Scientist: The target is a periplasmic heavy metal sensor from Acidipila sp. EB88, with the sequence MSPDRELEHLTKALNLSSDQQAQIKPILQDRQTQMMQIHEDTSTARPDKMAKMKSLDEASNSKLEAVLTADQKPKYEKMIADRKARMQEMRESHQNGGDAQPQ

The starting nanobody, numbered straight along its chain, is QVQLQESGGGLVQPGGSLRLSCAASGFTFSNFRMGWFRQAPGKEREFVAASSAGGGSTNYADSVKGRFTISTDNAKNTVYLQMNSLNSGDTAVYYCAASVYPILEEPRPEDFNYWGQGTQVTVSS

Predicted starting complex, target first:
């Protein structure tokens, strides 16, 4: 999801103020920039890349929570937990390595 | 350094089939969401199909459902688009795209970070 689409989604779900939106937008943009840099780094082994991606997500979530109110934080944490659970469910229900090439 | 290269486009008769391929290089993870978009002359680039990393879920534009199939081969860093029952409305330049994040909603061009140069598909009688 692009930073602008994600900000729109968060604004609706958390009822973000204009000031909160202005503070969160650069956090989402920086996360995308750093994620692209991790993917483009051909010198880093896959396990280390996965660790960097996880650390980046955790750091970005912490910055975002610092902008949120006490009432908004639990909603955001639930959104993250739901996303993580859905991604895990997709892995467990995944067919062997995805669809084979068309025959 | 990520590069996407489409191939398999060409001229085909109505009702015919084509298979497009998109080879990725500089791509070291299967976490990319891969997608196909198309652009007809004078129109905006429109979504065709997308697959999650590893091929666990797929999305299709309504205009191609049941006719097109997206698939991936993560070992070859390649995504495919099997196009069946082609008609003149399918004439376009087809673009391969990749996103560094999972896209859990309807994919838009702005959600994709990397793009190929495109391959022409022409459906003519």
């Amino acid at each position: 999801m692009s930073p602008d689409r994600e900000l729109e989604h968060l604004t609706k779900a958390l009822n973000l103020s204009s000031d909160q939106q202005a503070q969160i937008k650069p956090i989402l943009q920086d996360r995308q920039t750093q994620m692209m840099q991790i993917h483009e780094d051909t010198s880093t082994a896959r396990p280390d890349k996965m660790a960097k991606m996880k650390s980046l997500d955790e750091a970005s979530n912490s910055k975002l929570e610092a902008v949120l109110t006490a009432d908004q934080k639990p909603k955001y944490e639930k959104m993250i937990a739901d996303r993580k659970a859905r991604m895990q469910e997709m892995r467990e229900s995944h067919q062997n390595g995805g669809d084979a090439q068309p025959q | 350094q990520v590069q996407l290269q489409e191939s398999g486009g060409g001229l085909v008769q109505p009702g015919g089939s084509l298979r497009l391929s998109c080879a990725a290089s500089g791509f070291t993870f299967s976490n990319f969401r891969m997608g196909w978009f198309r652009q007809a002359p004078g129109k905006e680039r429109e979504f065709v199909a997308a697959s999650s990393a590893g091929g666990g879920s797929t999305n299709y534009a309504d205009s191609v459902k049941g006719r097109f199939t997206i698939s991936t081969d993560n070992a070859k860093n390649t995504v495919y688009l099997q196009m069946n029952s082609l008609n003149s409305g399918d004439t376009a330049v087809y673009y391969c795209a990749a996103s560094v994040y999972p896209i859990l909603e309807e994919p838009r061009p702005e959600d994709f970070n990397y793009w190929g140069q495109g391959t022409q598909v022409t459906v003519s009688s």

Colleague: All the structures and outcomes here are computed, with predicted complexes judged at their interface, and none is measured.

Scientist: How does G56D/E105L look for binding?

Colleague: Poor; predicted binding deteriorates. In the parent, our best design so far, the Gly56 backbone in CDR2 hydrogen-bonds to target His94, and Glu105 in CDR3 rests against target Met1. The variant has no reliable placement, so neither replacement can be singled out.

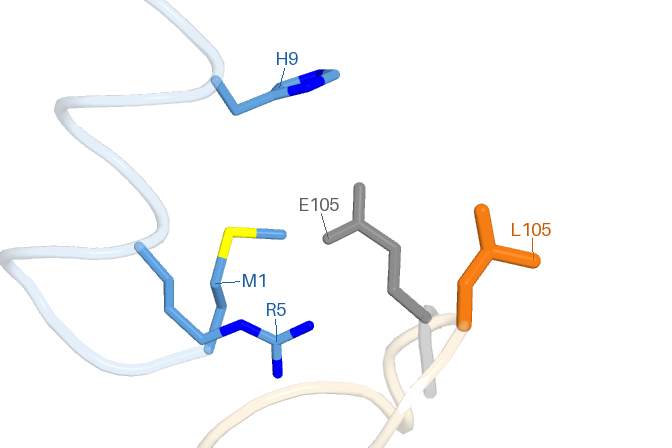
E105L on the parent's pose near target Met1, Arg5 and His9, with the old side chain gray, the new one orange and target residues blue. In every panel, a dashed line is a polar contact in that particular model; only those that persist from model to model count as bonds in the text.

Scientist: Does E105D/R108N improve binding to the target?

Colleague: No, it is predicted to make binding worse. Binder Glu105 gets shorter, and Arg108 gives up a charge that sits close to target Arg5. Relieving that repulsion sounds helpful, but Arg108 also lies against Arg5, and the new complex is too uncertain to interpret.

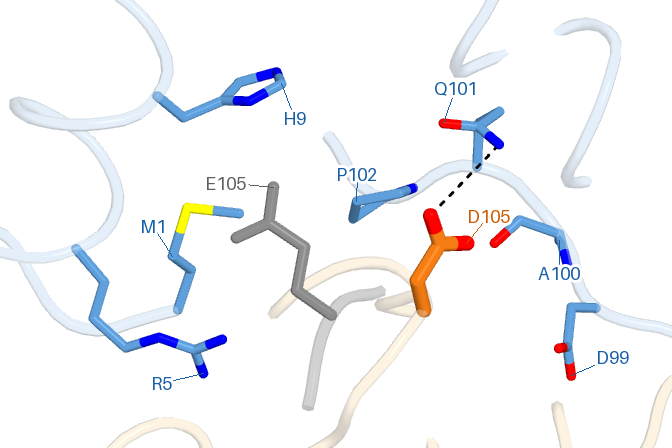
E105D near target Met1, Arg5 and His9.

Scientist: Is binding gained or reduced with G54T?

Colleague: Neither; it's essentially unchanged in the prediction. Gly54 in CDR2 only grazes target His94, while threonine settles against it. The extra contact apparently adds little, so the parent stays.

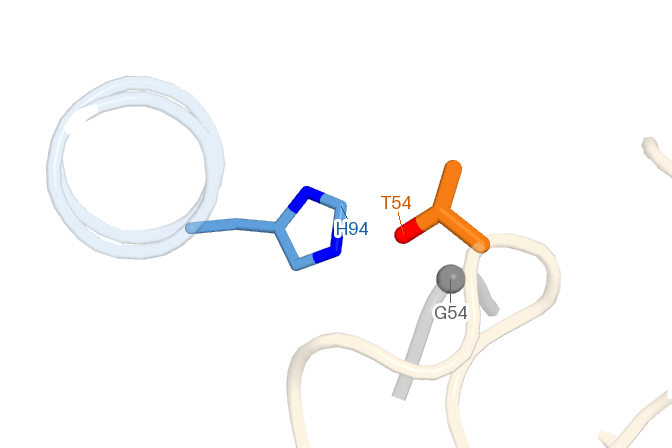
G54T beside target His94.

Scientist: How does G26H/D111I look?

Colleague: Poor; modelled binding falls, with no dependable pose. Binder Gly26 hardly reaches target His39, but Asp111 forms a salt bridge with target Arg5 and a hydrogen bond to the Ser2 backbone. Isoleucine's side chain can do neither, which makes it the likelier cause.

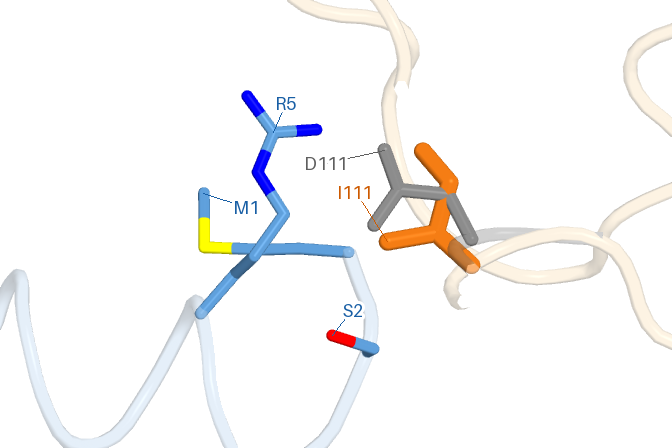
D111I on the parent's pose, with target Met1, Ser2 and Arg5.

Scientist: Does F29I/Y101K improve binding?

Colleague: No, the prediction is worse and the placement uncertain. Binder Phe29 just brushes target Arg46, while Tyr101 lies across target Arg31, Gln32 and Met35 and hydrogen-bonds to Arg31. Lysine would remove the ring and bring positive charge near that arginine, though either replacement could be responsible.

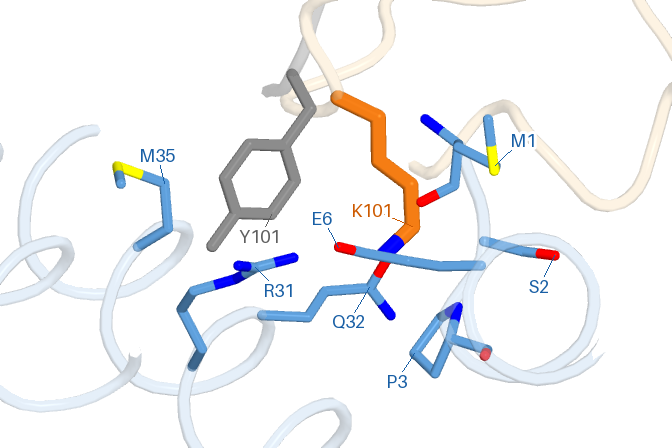
Y101K on the parent's pose, with target Arg31, Gln32 and Met35.

Scientist: Is binding gained or reduced with G55P/P107L/N113H?

Colleague: Reduced, by the prediction. Binder Gly55 and Pro107 make only glancing contacts, whereas Asn113 hydrogen-bonds to target Gln32 and touches Met36. Histidine may disturb that bond, and adding or removing proline can reshape a loop, but there is no trustworthy pose to check.

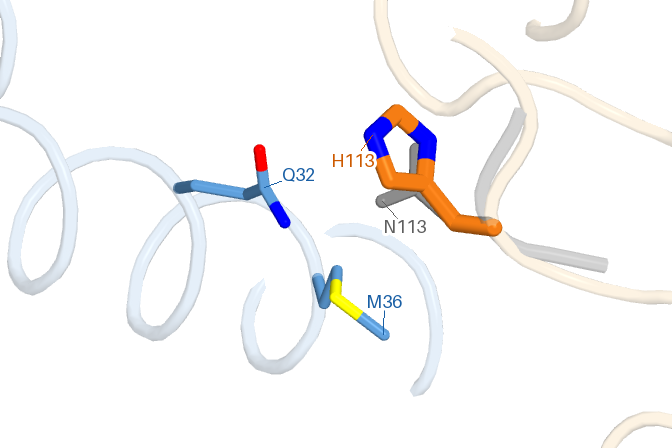
N113H beside target Gln32 and Met36.

Scientist: How does T28A/F29Q look for binding?

Colleague: Poor; computed binding declines and the docking is unresolved. In CDR1, alanine lacks the hydroxyl with which Thr28 can hydrogen-bond to target Lys49, and glutamine puts a polar group in place of the Phe29 ring. Their effects can't be separated.

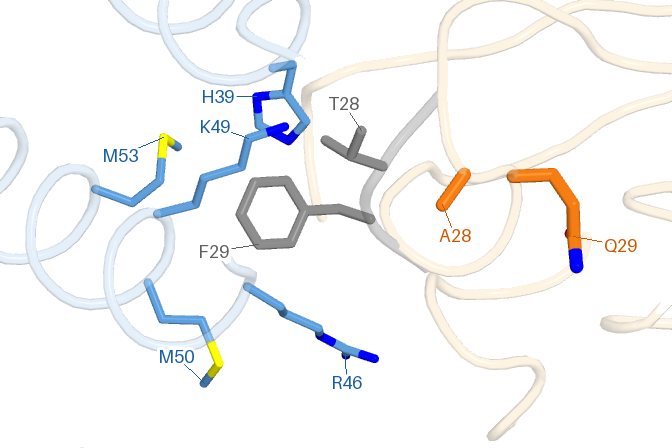
T28A/F29Q near target His39, Arg46 and Lys49.

Scientist: Does F29L alone improve binding?

Colleague: No, it's predicted to be worse, with no settled pose. Binder Phe29's faint contact with target Arg46 doesn't explain that. The ring may support the shape of CDR1, which would also fit the results with isoleucine and glutamine.

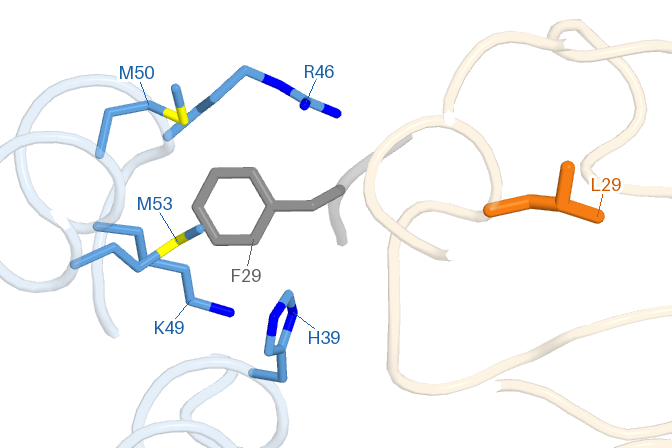
F29L on the parent's pose, near target Arg46, Lys49 and Met50.

Scientist: Is binding gained or reduced with D111Y?

Colleague: Reduced in the model, which cannot place the variant with confidence. Tyrosine is bulky and uncharged, so it can't keep binder Asp111's salt bridge to target Arg5. Together with the isoleucine variant, this suggests the site prefers a small acidic side chain.

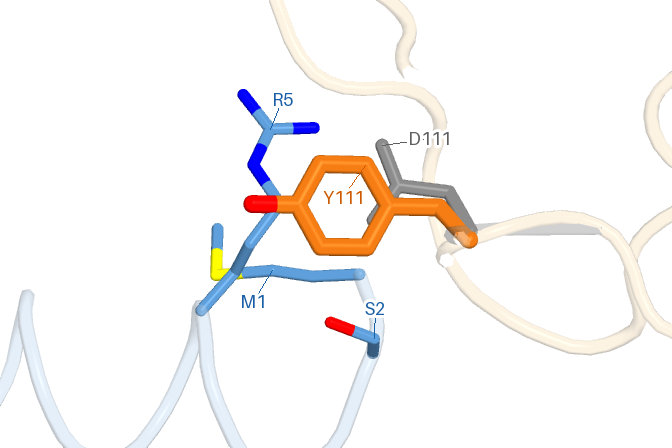
D111Y on the parent's pose, with target Met1, Ser2 and Arg5.

Scientist: How does S57Y/L104V look?

Colleague: Poor; expected binding deteriorates. Binder Ser57 skims target Met90, and Leu104 leans on target Arg86. Tyrosine might crowd the first site and valine fall short of the second, but the pose is too doubtful to tell.

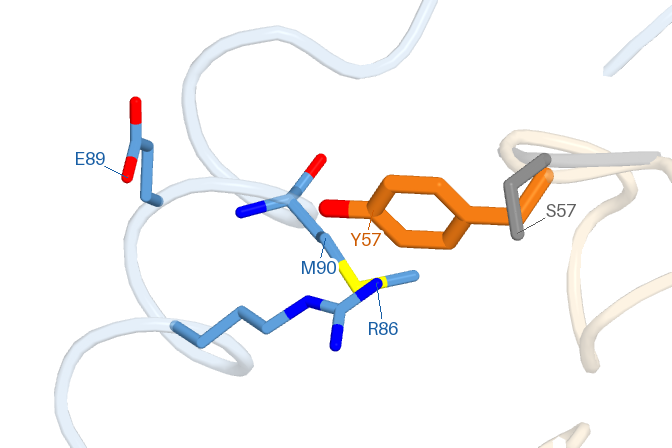
S57Y on the parent's pose, near target Arg86, Glu89 and Met90.

Scientist: Does G55P/L104F/Y114K improve binding?

Colleague: No, predicted binding worsens, without a credible pose. Binder Tyr114 lies against target Met36 and Glu40 and hydrogen-bonds to the latter. Lysine could pair with that glutamate but loses the ring. The stiffer CDR2 or the larger residue near target Arg86 could equally be at fault.

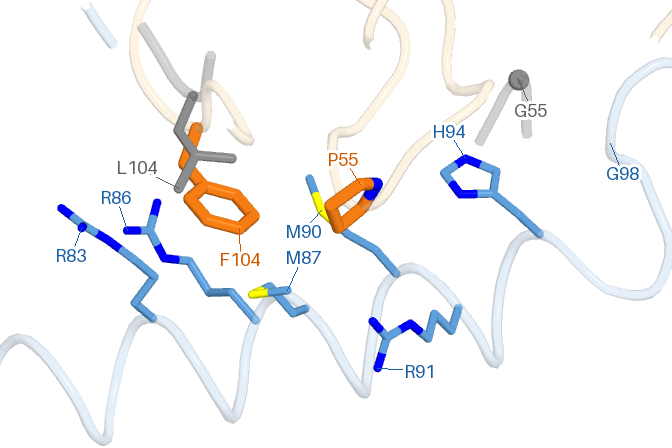
L104F and G55P near target Arg86, Met87, Met90 and His94.

Scientist: Is binding gained or reduced with G55Y?

Colleague: Gained, according to the prediction, and this becomes the parent. Binder Gly55 scarcely meets target His94 and Gly98, whereas tyrosine lies against target Met87 and Arg91, whose long side chains suit a ring. The pose also shifts, costing binder Tyr101 contacts with target Arg31 and Met35, so the gain may not be purely local.

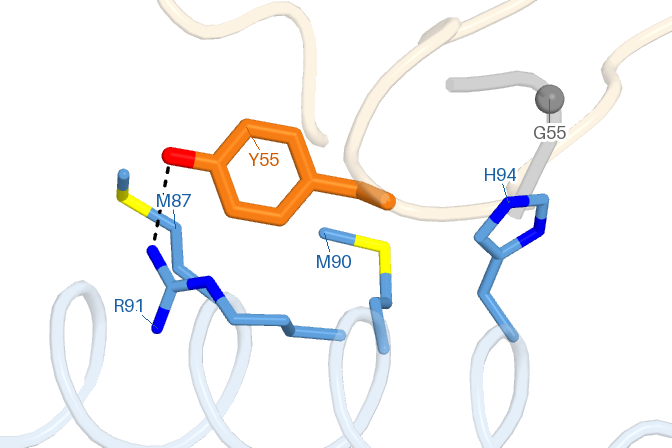
G55Y with target Met87, Met90, Arg91 and His94, the old binder laid onto the new pose.

Scientist: How does Y55G/E110D look for binding?

Colleague: Poor; modelled binding drops and the placement becomes unreliable. Glycine surrenders the binder's new contacts with target Met87 and Arg91, which may be enough to explain it. The effect of shortening binder Glu110, beside target Ser2, is unclear.

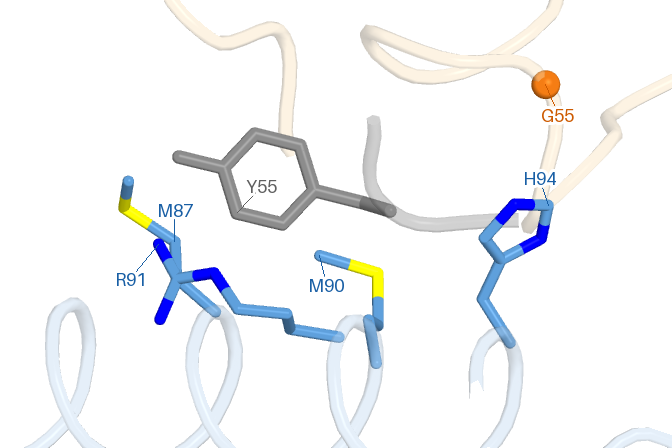
Y55G on the parent's pose, with target Met87, Met90 and Arg91.

Scientist: Does S30I/F32N improve binding?

Colleague: Yes, by a large predicted margin, giving a new parent. Binder Ser30 loses its hydrogen bond to target Arg46, and Phe32 its contact with target His39, yet neither new residue touches much. Instead the pose shifts: binder Phe27 and Phe29 now meet His39, Phe29 also meets Arg46, and Tyr55 leaves target Met87 and Arg91. The pair probably helps by letting CDR1 seat differently.

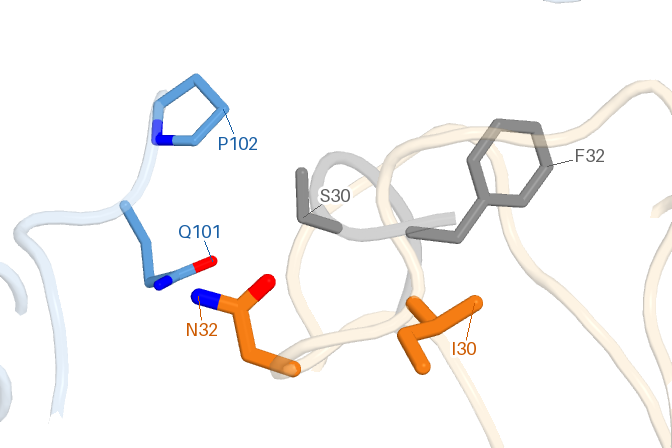
S30I/F32N with target Gln101 and Pro102, the old binder laid onto the new pose.

Scientist: Is binding gained or reduced with G26A/N31Y/A53G?

Colleague: Reduced, as computed. Binder Tyr31 reaches target Met50 and Met53, but Phe29 loses those same partners as the pose moves. Glycine also drops binder Ala53's contacts with target Met90 and His94, while position 26 stays peripheral. The new contacts apparently don't repay the losses.

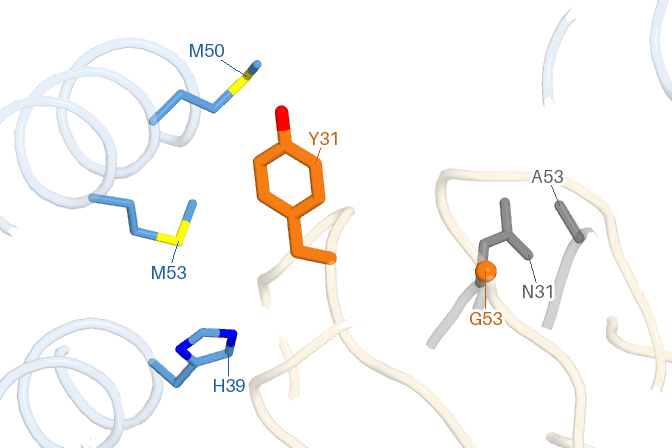
N31Y/A53G with target His39, Met50 and Met53, the old binder laid onto the new pose.

Scientist: How does N31D/Y55G/Y101F look?

Colleague: Promising; predicted binding improves, and all three pass into the parent. Binder Phe101 gives up tyrosine's hydrogen bond to the target Gln32 backbone but spans Arg31, Gln32 and Met35. Tyr55 has no steady contact left to lose, and Asp31 only brushes target His94. Binder Thr28 gains a backbone-to-backbone hydrogen bond with target His39, while Phe29 sheds some contacts. No one replacement can take the credit.

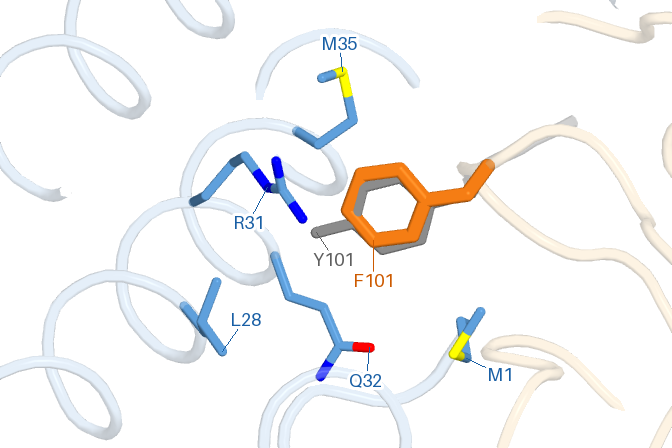
Y101F against target Arg31, Gln32 and Met35.

Scientist: Does I30A improve binding?

Colleague: No, it makes predicted binding far worse. Binder Ile30 only grazes target His39, Arg46 and Met50, and alanine actually sits against Met50. But the pose shifts, and binder Thr28 loses its backbone-to-backbone bond with His39. Isoleucine's bulk may hold CDR1 in position.

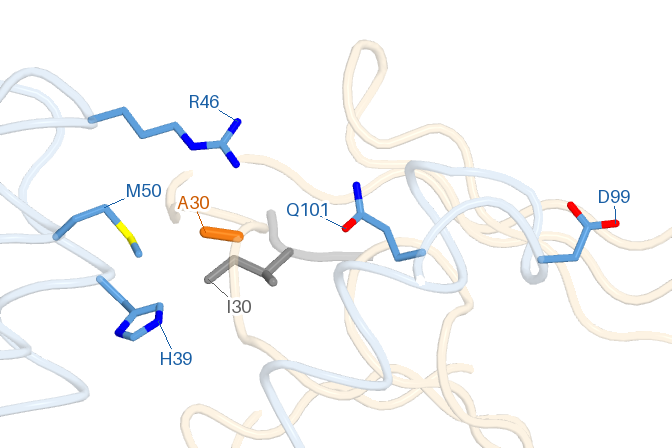
I30A near target His39, Arg46 and Met50.

Scientist: Is binding gained or reduced with G26N/T28R/N32Q?

Colleague: Greatly reduced in the prediction. Binder Thr28 hydrogen-bonds to target Lys49 and the His39 backbone, whereas arginine, long and charged like that lysine, finds no stable contact. Binder Gln32 reaches His39 in the shifted pose, and Asn26 remains marginal. Losing Thr28 is the likeliest cause, though it isn't isolated.

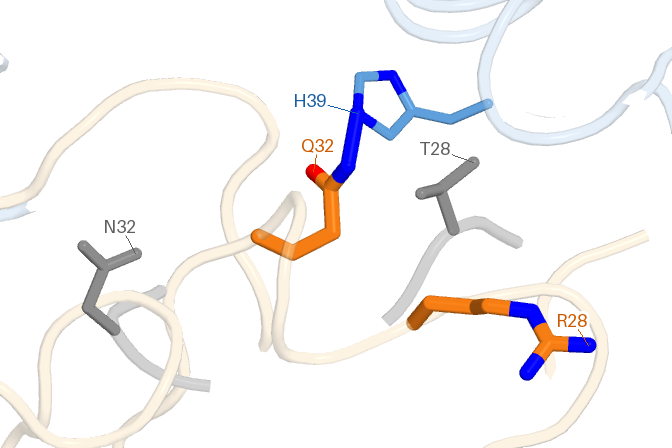
T28R/N32Q near target His39, the old binder laid onto the new pose.

Scientist: How does E110G look for binding?

Colleague: Unremarkable, with predicted binding about the same, so the parent stays. Binder Glu110 rests against target Ser2 and Arg5, and glycine keeps only a light touch on Ser2. This acid seems dispensable, perhaps because binder Asp111 supplies the salt bridge.

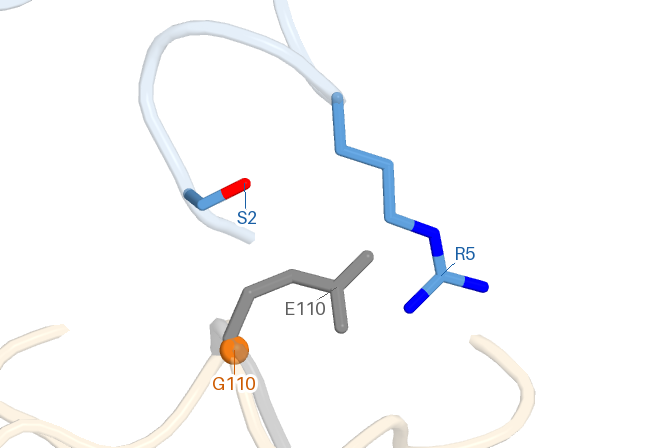
E110G beside target Ser2 and Arg5.

Scientist: Which design is best overall?

Colleague: The one carrying S30I/N31D/F32N/Y101F, with position 55 back to glycine. It is predicted to bind far better than the start, though its interface is modelled with only moderate confidence. Its sequence is QVQLQESGGGLVQPGGSLRLSCAASGFTFIDNRMGWFRQAPGKEREFVAASSAGGGSTNYADSVKGRFTISTDNAKNTVYLQMNSLNSGDTAVYYCAASVFPILEEPRPEDFNYWGQGTQVTVSS

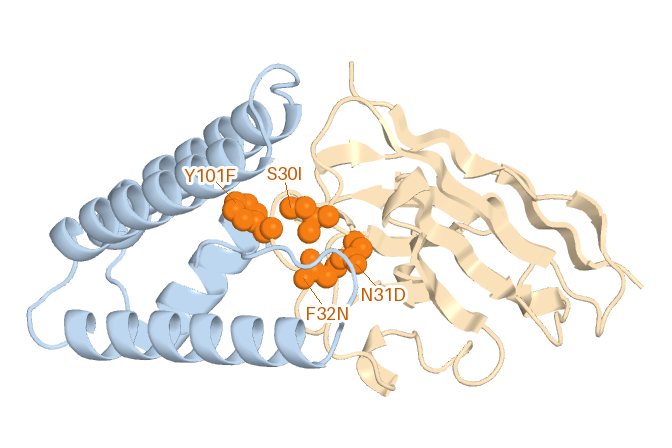
The final complex, with the target pale blue, the binder pale orange and side chains that differ from the start as orange spheres.

Scientist: What does this target want from a binder?

Colleague: The predictions favor a CDR3 that covers the target's helical surface from Arg31 to Glu40. Binder Val100 and an aromatic ring at 101 supply nonpolar contact around target Met35, while Asn113 and Tyr114 hydrogen-bond to target Gln32 and Glu40. Binder Pro102 and Ala53 touch target Met87 and Met90, and a small acid at binder 111 pairs with target Arg5.

In CDR1, they favor Thr28 bonding to target His39 and Lys49, phenylalanine at 27 and 29, and isoleucine at 30, which comes in together with Asn32. Binder positions 54 and 110 tolerate the replacements tried singly, and tyrosine at 55 helps in the earlier pose but seems unnecessary later.

They argue against replacing binder Asp111 with a bulky neutral residue, removing the Phe29 ring or shrinking Ile30 and, less certainly, against positive charge at 28 or 101. A residue with little direct contact can still matter here, probably through the way it positions its loop.